Reading mutations in a minibinder against a terminase

A phenylalanine stands out from a helix of the target, a terminase, with isoleucines and charged side chains around it and short strands nearby. A 68-residue minibinder lies across this site, mainly using its second and third helices.

Target sequence: MEIVEIAKMIEAKIKSLELGREILKEYAQEKAETIGTYDKAMAKTIIALKNGAEFNLDGHVVKNPLTTVTERIARGICFQEKIDMELAEAKYKNAIVGMSAISSELNGYQSIFRHLEERG

Starting binder: SREDEEEARAREIERLIEDAEGDLDLLEAIDDLVIEFLKRFGPDSPYAKRVVKEQRRAFFEAIAEETQ

Predicted structure:
């Protein structure tokens, strides 16, 4: 592998890291928003259940559940918000792992570049 | 194929939902399997939508039976 090819790889990885940092900002914001949305939905649902609100869950009516199952019911009601939150978290974590992999590759190419320069 | 793997996994989760027989602890454990399915295959396919729908149906039926 020629030194010019290695320099091109270094430049490409730097550009990928720059882009990845902007993507991470977006994913971190989405993660925060989905956490807020889930927490809000849970609180509203639990309060509504405790205040005697009636819920129609796919044709099943739930009213005045025992306090021991109220949170469990709310988790079921808010399952879509939980899915959204978990997917946003996974997307964020995967982007961090991808950035770390790019950084490790960059370090590798920089070491090769320095070695080739020292020989010449 | 990837679609064959998705279908097989979705059917396996559906079998677990049926085998839970309305046990809320088992159904909540299956929630984690549904989420992992969605992480692996994405949330937008017909298999993903069916698995979510079946899990919600089973859970709500079990809740209704327990609260009546």
């Amino acid at each position: 592998m020629e030194i010019v090819e290695i320099a091109k790889m270094i430049e490409a990885k730097i550009k990928s890291l720059e882009l990845g940092r902007e993507i991470l900002k977006e994913y971190a914001q989405e993660k925060a928003e989905t956490i807020g949305t889930y927490d809000k939905a849970m609180a509203k649902t639990i309060i509504a259940l405790k205040n005697g609100a009636e819920f129609n869950l796919d044709g099943h009516v739930v009213k005045n559940p025992l306090t021991t199952v109220t949170e469990r019911i709310a988790r079921g009601i808010c399952f879509q918000e939980k899915i959204d939150m978990e997917l946003a978290e996974a997307k964020y974590k995967n982007a961090i792992v991808g950035m770390s992999a790019i950084s490790s590759e960059l370090n590798g190419y920089q070491s090769i570049f320095r070695h080739l320069e020292e020989r010449g | 194929s990837r679609e064959d793997e998705e279908e097989a996994r979705a059917r396996e989760i559906e079998r677990l939902i049926e085998d839970a027989e309305g046990d809320l602890d088992l159904l909540e454990a299956i929630d984690d399997l549904v989420i992992e399915f969605l992480k692996r295959f994405g949330p937008d396919s017909p298999y993903a939508k069916r698995v979510v729908k079946e899990q919600r149906r089973a859970f709500f039926e079990a809740i209704a039976e327990e609260t009546q």

All structures and binding effects here are computed, reflecting how a model judges the interface, and none is measured. Each mutant is built on and compared with the baseline, the best binder so far. Mutations always refer to the binder.

1. The model says Phe59Trp/Glu61Lys/Glu66Ala leaves the interface about as strong as before. On helix 3, Trp59 keeps the phenylalanine's contact with target Gly76 but loses Arg72. Lys61 rests on target His60 as the glutamate did, and Ala66 gives up a faint touch on target Val69. A larger ring and a reversed charge bring no net benefit.

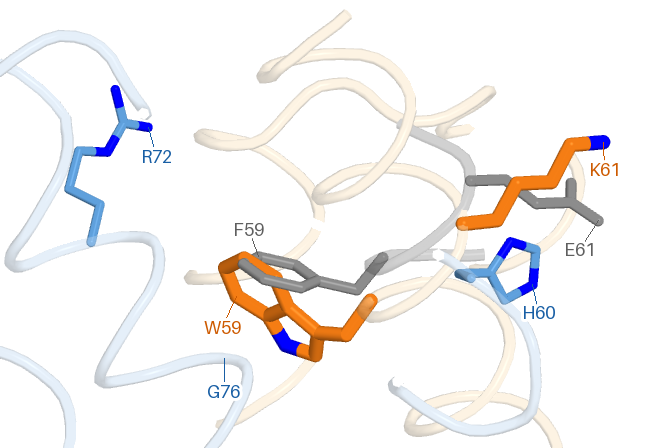
Phe59Trp and Glu61Lys near target His60, Arg72 and Gly76, with old side chains gray, new ones orange and target residues blue. The close-ups each come from a single predicted structure, whose polar contacts are dashed; the description keeps to bonds found in a majority of the models.

2. Asp31Glu/Phe59Met/Ala64Ile yields a much looser predicted binder. On helix 2, the longer Glu31 adds a salt bridge to target Lys82, while Met59 makes no steady contact. Ile64 reaches target Val62 as well as His60, but binder Val34 and Ile35 leave the target's prominent ring, Phe79. The lost packing may outweigh the gains, though no single mutation can be blamed.

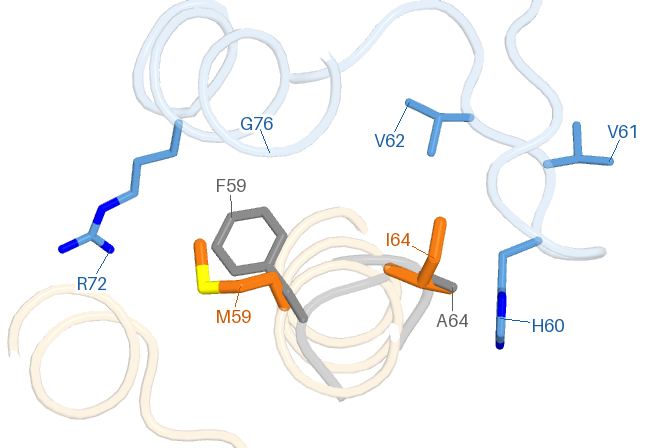
Ala64Ile and Phe59Met with target His60, Val61, Val62, Arg72 and Gly76.

3. Predicted affinity for Gln55Met/Phe59Ile/Glu61Met is about the same as the baseline's. Met55 and Ile59 both gain contact with target Phe79, and Met61 stays on target His60. Meanwhile, binder residues 28 and 59 both let go of target Arg72, so gains and losses may cancel.

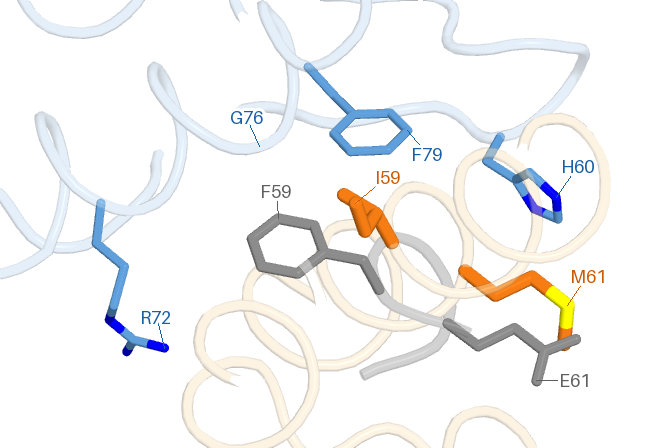
Phe59Ile and Glu61Met with target His60, Arg72, Gly76 and Phe79.

4. In the model, Glu28Gln/Val34Ile/Ala64Met weakens the interface. Glu28, on helix 2, pairs with target Arg72 and Arg75, whereas neutral Gln28 offers only a hydrogen bond to Arg75. Ile34 and Met64 keep their predecessors' partners, target Phe79 and His60. The missing charge is a plausible cause, although the added bulk could also matter.

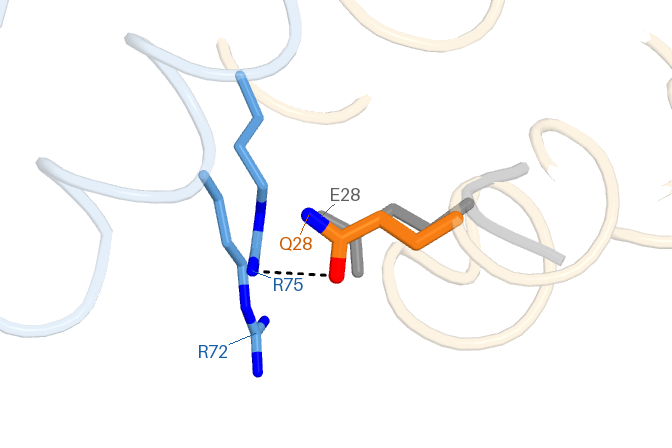
Glu28Gln with target Arg72 and Arg75.

5. Arg56Pro/Glu66Pro makes the binder far looser by prediction, and the model cannot place it on the target with confidence. In the baseline, Arg56 hydrogen-bonds to the backbone of target Gly76, and Glu66 grazes target Val69. Proline lacks the amide hydrogen that helices rely on, so two of them probably disrupt helix 3.

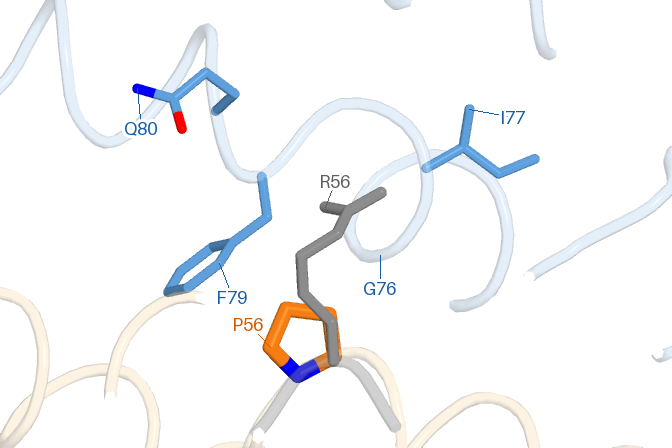
Arg56Pro, laid onto the earlier design's pose, with target Gly76, Ile77, Phe79 and Gln80.

6. The computed affinity of Phe59Asn/Glu61Ala is higher, and this mutant becomes the baseline. Asn59 only brushes target Arg72 and Phe79, while Ala61 still meets target His60. Elsewhere, binder Leu24 gains a backbone hydrogen bond to Arg72, Asp32 pairs with target Lys82, and Gln55 settles on Phe79, though Asp25 loses its Arg72 bridge. Smaller side chains may let the helices sit differently, but the two mutations' effects cannot be separated.

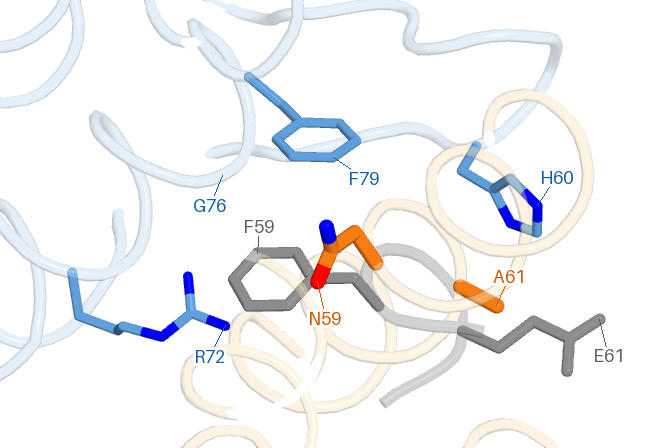
Phe59Asn and Glu61Ala with target His60, Arg72, Gly76 and Phe79.

7. The model says Gln55Tyr leaves binding strength roughly unchanged. Tyrosine lies against target Phe79, as glutamine already does. Binder Asp31 and Val34 lose that ring while Ile35 and Leu38 gain nonpolar contacts nearby, suggesting that packing is merely redistributed.

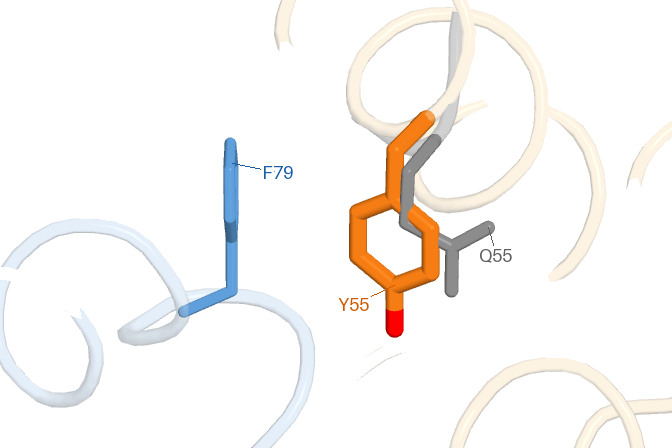
Gln55Tyr with target Phe79.

8. Glu28Ile, applied alone, gives a looser predicted binder. Isoleucine still leans on target Arg72 but cannot form salt bridges with it or Arg75. Binder Asp25 regains its Arg72 bridge without making up the loss. Together with Gln28, this suggests that the arginine pair favors a negative charge here.

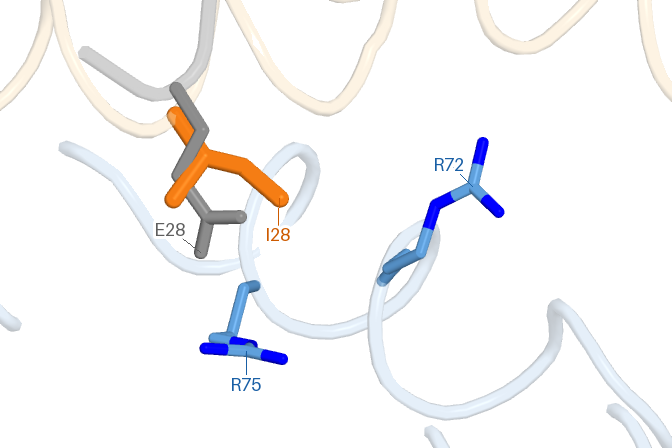
Glu28Ile with target Arg72 and Arg75.

9. Modelled affinity for Leu27Glu/Pro43Leu/Val52Met is lower. Glu27 loses a slight touch on target Arg72, and Leu43 keeps the loop's contact with target Leu87. On helix 3, Val52 sits against target Ile83, but the longer Met52 only skims Phe79, Gln80 and Ile83. Poorer packing or the loss of proline's rigidity in the loop could be responsible.

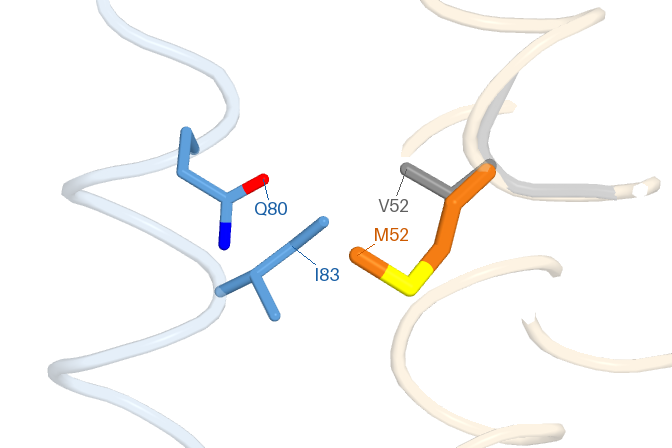
Val52Met with target Gln80 and Ile83.

10. According to the model, Leu27Tyr/Arg56Tyr weakens the interface. Tyr27 finds no steady partner. In this baseline Arg56 forms a salt bridge with Asp58 in a target loop, and Tyr56 trades it for contact with target Phe79 and a hydrogen bond to the Gln80 backbone. Binder Gln55 also leaves Phe79. The ion pair may be worth more than its replacements.

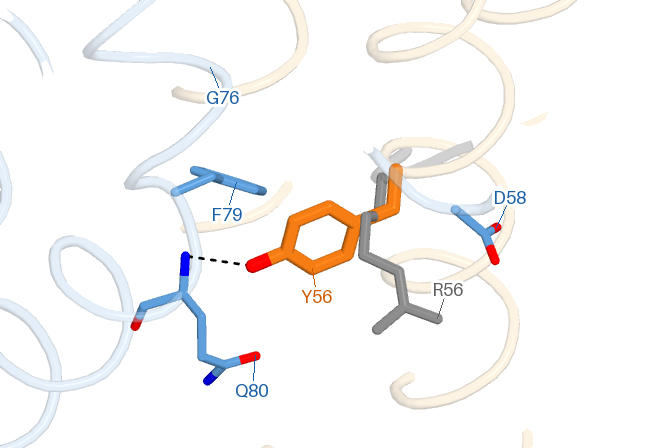
Arg56Tyr with target Asp58, Gly76, Phe79 and Gln80.

11. Phe60Tyr/Ala61Met yields a binder predicted to roughly match the baseline. Tyr60 keeps the ring's contacts with target Leu57 and Asp58 and adds target His60, which Met61 touches just as alanine does. This edge of the site appears to tolerate an added hydroxyl and varied side chains at binder position 61.

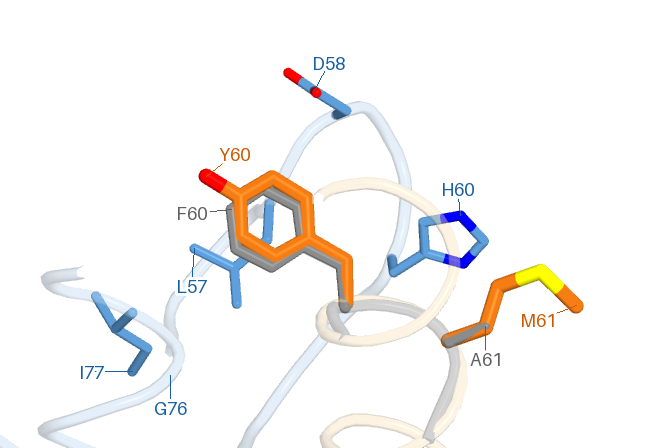
Phe60Tyr and Ala61Met with target Leu57, Asp58, His60, Gly76 and Ile77.

12. The predicted affinity of Leu38Gly is far lower. Leu38, on helix 2, covers target Ile83, whereas glycine has no side chain and scarcely reaches target Leu87. Binder Ile35 picks up Ile83 but does not compensate. Lost hydrophobic burial and glycine's tendency to destabilize helices probably both contribute.

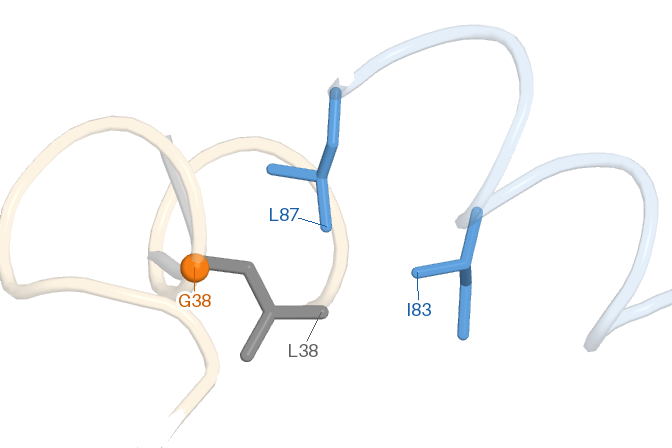
Leu38Gly with target Ile83 and Leu87.

13. The model says Asn59Ala/Phe60Trp/Ile63Thr greatly weakens the interface. Ala59 has no steady contact, and the larger Trp60 reaches only the same target Leu57 and Asp58. Ile63 nestles among target Val62, Ile73 and Gly76, while the smaller, polar Thr63 retains just Ile73. Underfilling this nonpolar patch is a likely contributor, though it is not tested alone.

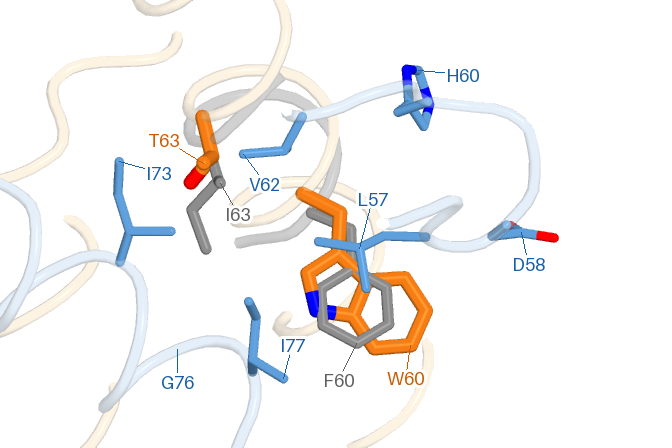
Phe60Trp and Ile63Thr with target Leu57, Asp58, His60, Val62, Ile73, Gly76 and Ile77.

14. Asp31Leu produces a tighter predicted binder and is carried forward. Aspartate holds a charge against target Phe79, while leucine spans both Phe79 and Ile83, and binder Ile35 joins it on Ile83. Matching a nonpolar surface with a nonpolar side chain plausibly explains the gain. It comes even though binder Glu28 loses its bridge to target Arg72, which Asp25 takes up.

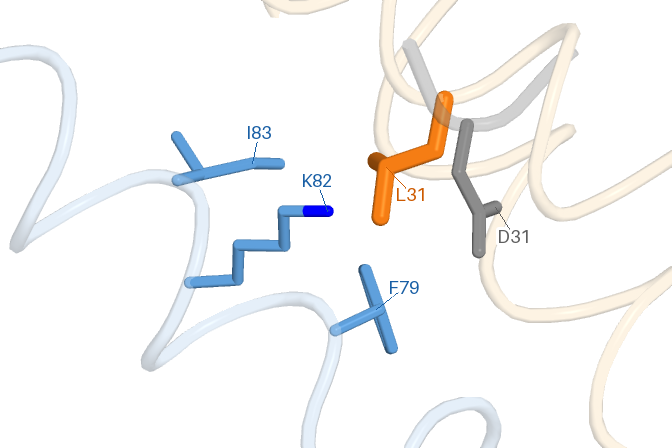
Asp31Leu with target Phe79, Lys82 and Ile83.

15. Computed affinity for Ile35Val/Leu38Val falls below the baseline's. Both side chains remain hydrophobic but lose a carbon. Val35 no longer reaches target Lys82, and Val38 no longer reaches target Leu87, although both keep Ile83. This stretch seems to need length as well as nonpolar character.

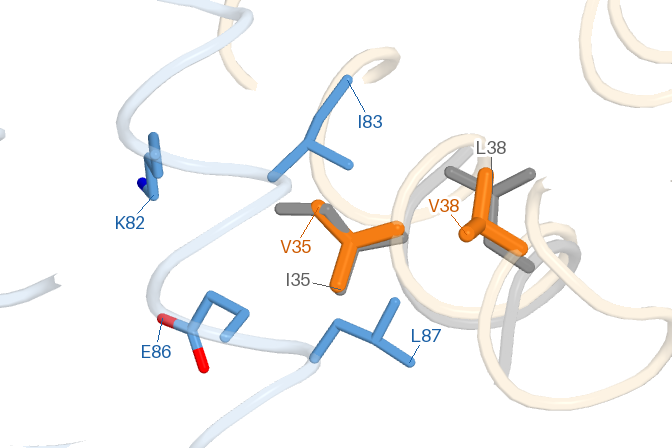
Ile35Val and Leu38Val with target Lys82, Ile83, Glu86 and Leu87.

16. In the model, Leu26Ala/Ala29Arg/Gln55Tyr strengthens the interface, making it the new baseline. Positions 26 and 29 have no steady target contact before or after. Tyr55 turns a marginal touch on target Phe79 into firm packing, and binder Glu66 and Thr67 gain target Ile73. Gln55Tyr alone made little difference earlier, so the benefit may depend on Leu31 or on indirect effects of the other two mutations.

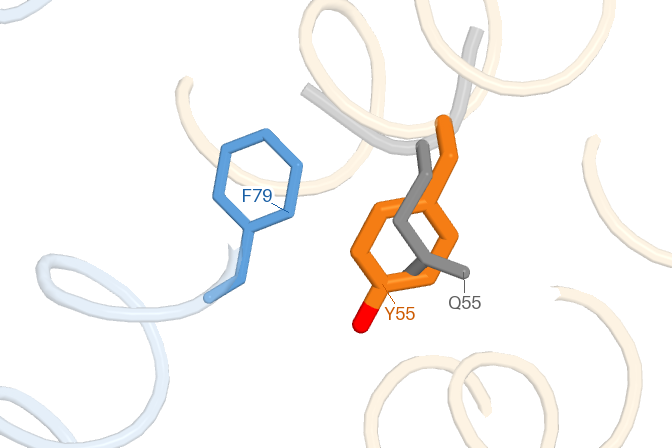
Gln55Tyr with target Phe79.

17. Asp25Asn/Glu28Asp gives a binder of about equal predicted affinity, so the baseline stays. Asn25 loses its bridge to target Arg72, and the shorter Asp28 rests on Arg72 instead of pairing with Arg75. Binder Glu66 and Thr67 also leave target Ile73. The contacts do not explain this tolerance, though keeping a negative charge at 28 may matter more than any particular bridge.

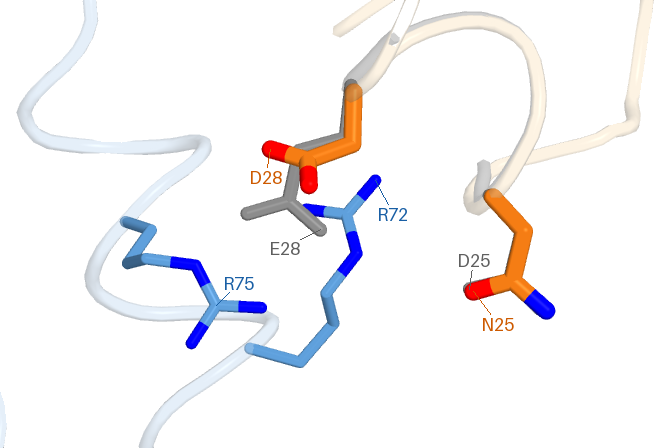
Glu28Asp and Asp25Asn with target Arg72 and Arg75.

The best design overall is mutant 16, which carries Leu26Ala/Ala29Arg/Asp31Leu/Gln55Tyr/Phe59Asn/Glu61Ala. It is predicted to bind far better than the starting binder, with a confidently modelled interface.

Final binder: SREDEEEARAREIERLIEDAEGDLDALERILDLVIEFLKRFGPDSPYAKRVVKEYRRANFAAIAEETQ

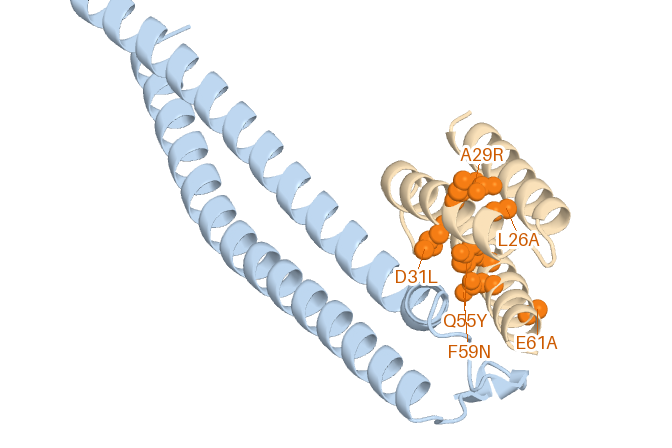
The final complex, with the target pale blue, the binder pale orange and side chains that differ from the start as orange spheres.

The predictions favor nonpolar cover over target Phe79, Ile83 and Leu87. Binder Leu31 and Leu38 have the most direct support, with Ile35 and Tyr55 completing the patch. On helix 3, the favored design keeps an aromatic ring at 60 against target Leu57 and Asp58, and isoleucine at 63 among target Val62, Ile73 and Ile77. Position 59 needs no ring, and its asparagine ends up hydrogen-bonded to the backbone of target Gly76. Position 61 is permissive.

Around this core, the predictions favor complementary charges: an acid at binder position 28 near target Arg72 and Arg75, and Arg56 opposite target Asp58. Binder Lys39 also pairs with target Glu86, though it is never varied. The changes to avoid are removing the charge at 28, shortening the hydrophobic side chains at 35 and 38, and putting glycine or proline in the contacting helices. A polar residue at 63 and extra bulk at 52 or 64 also look unfavorable, though each appears only alongside other mutations.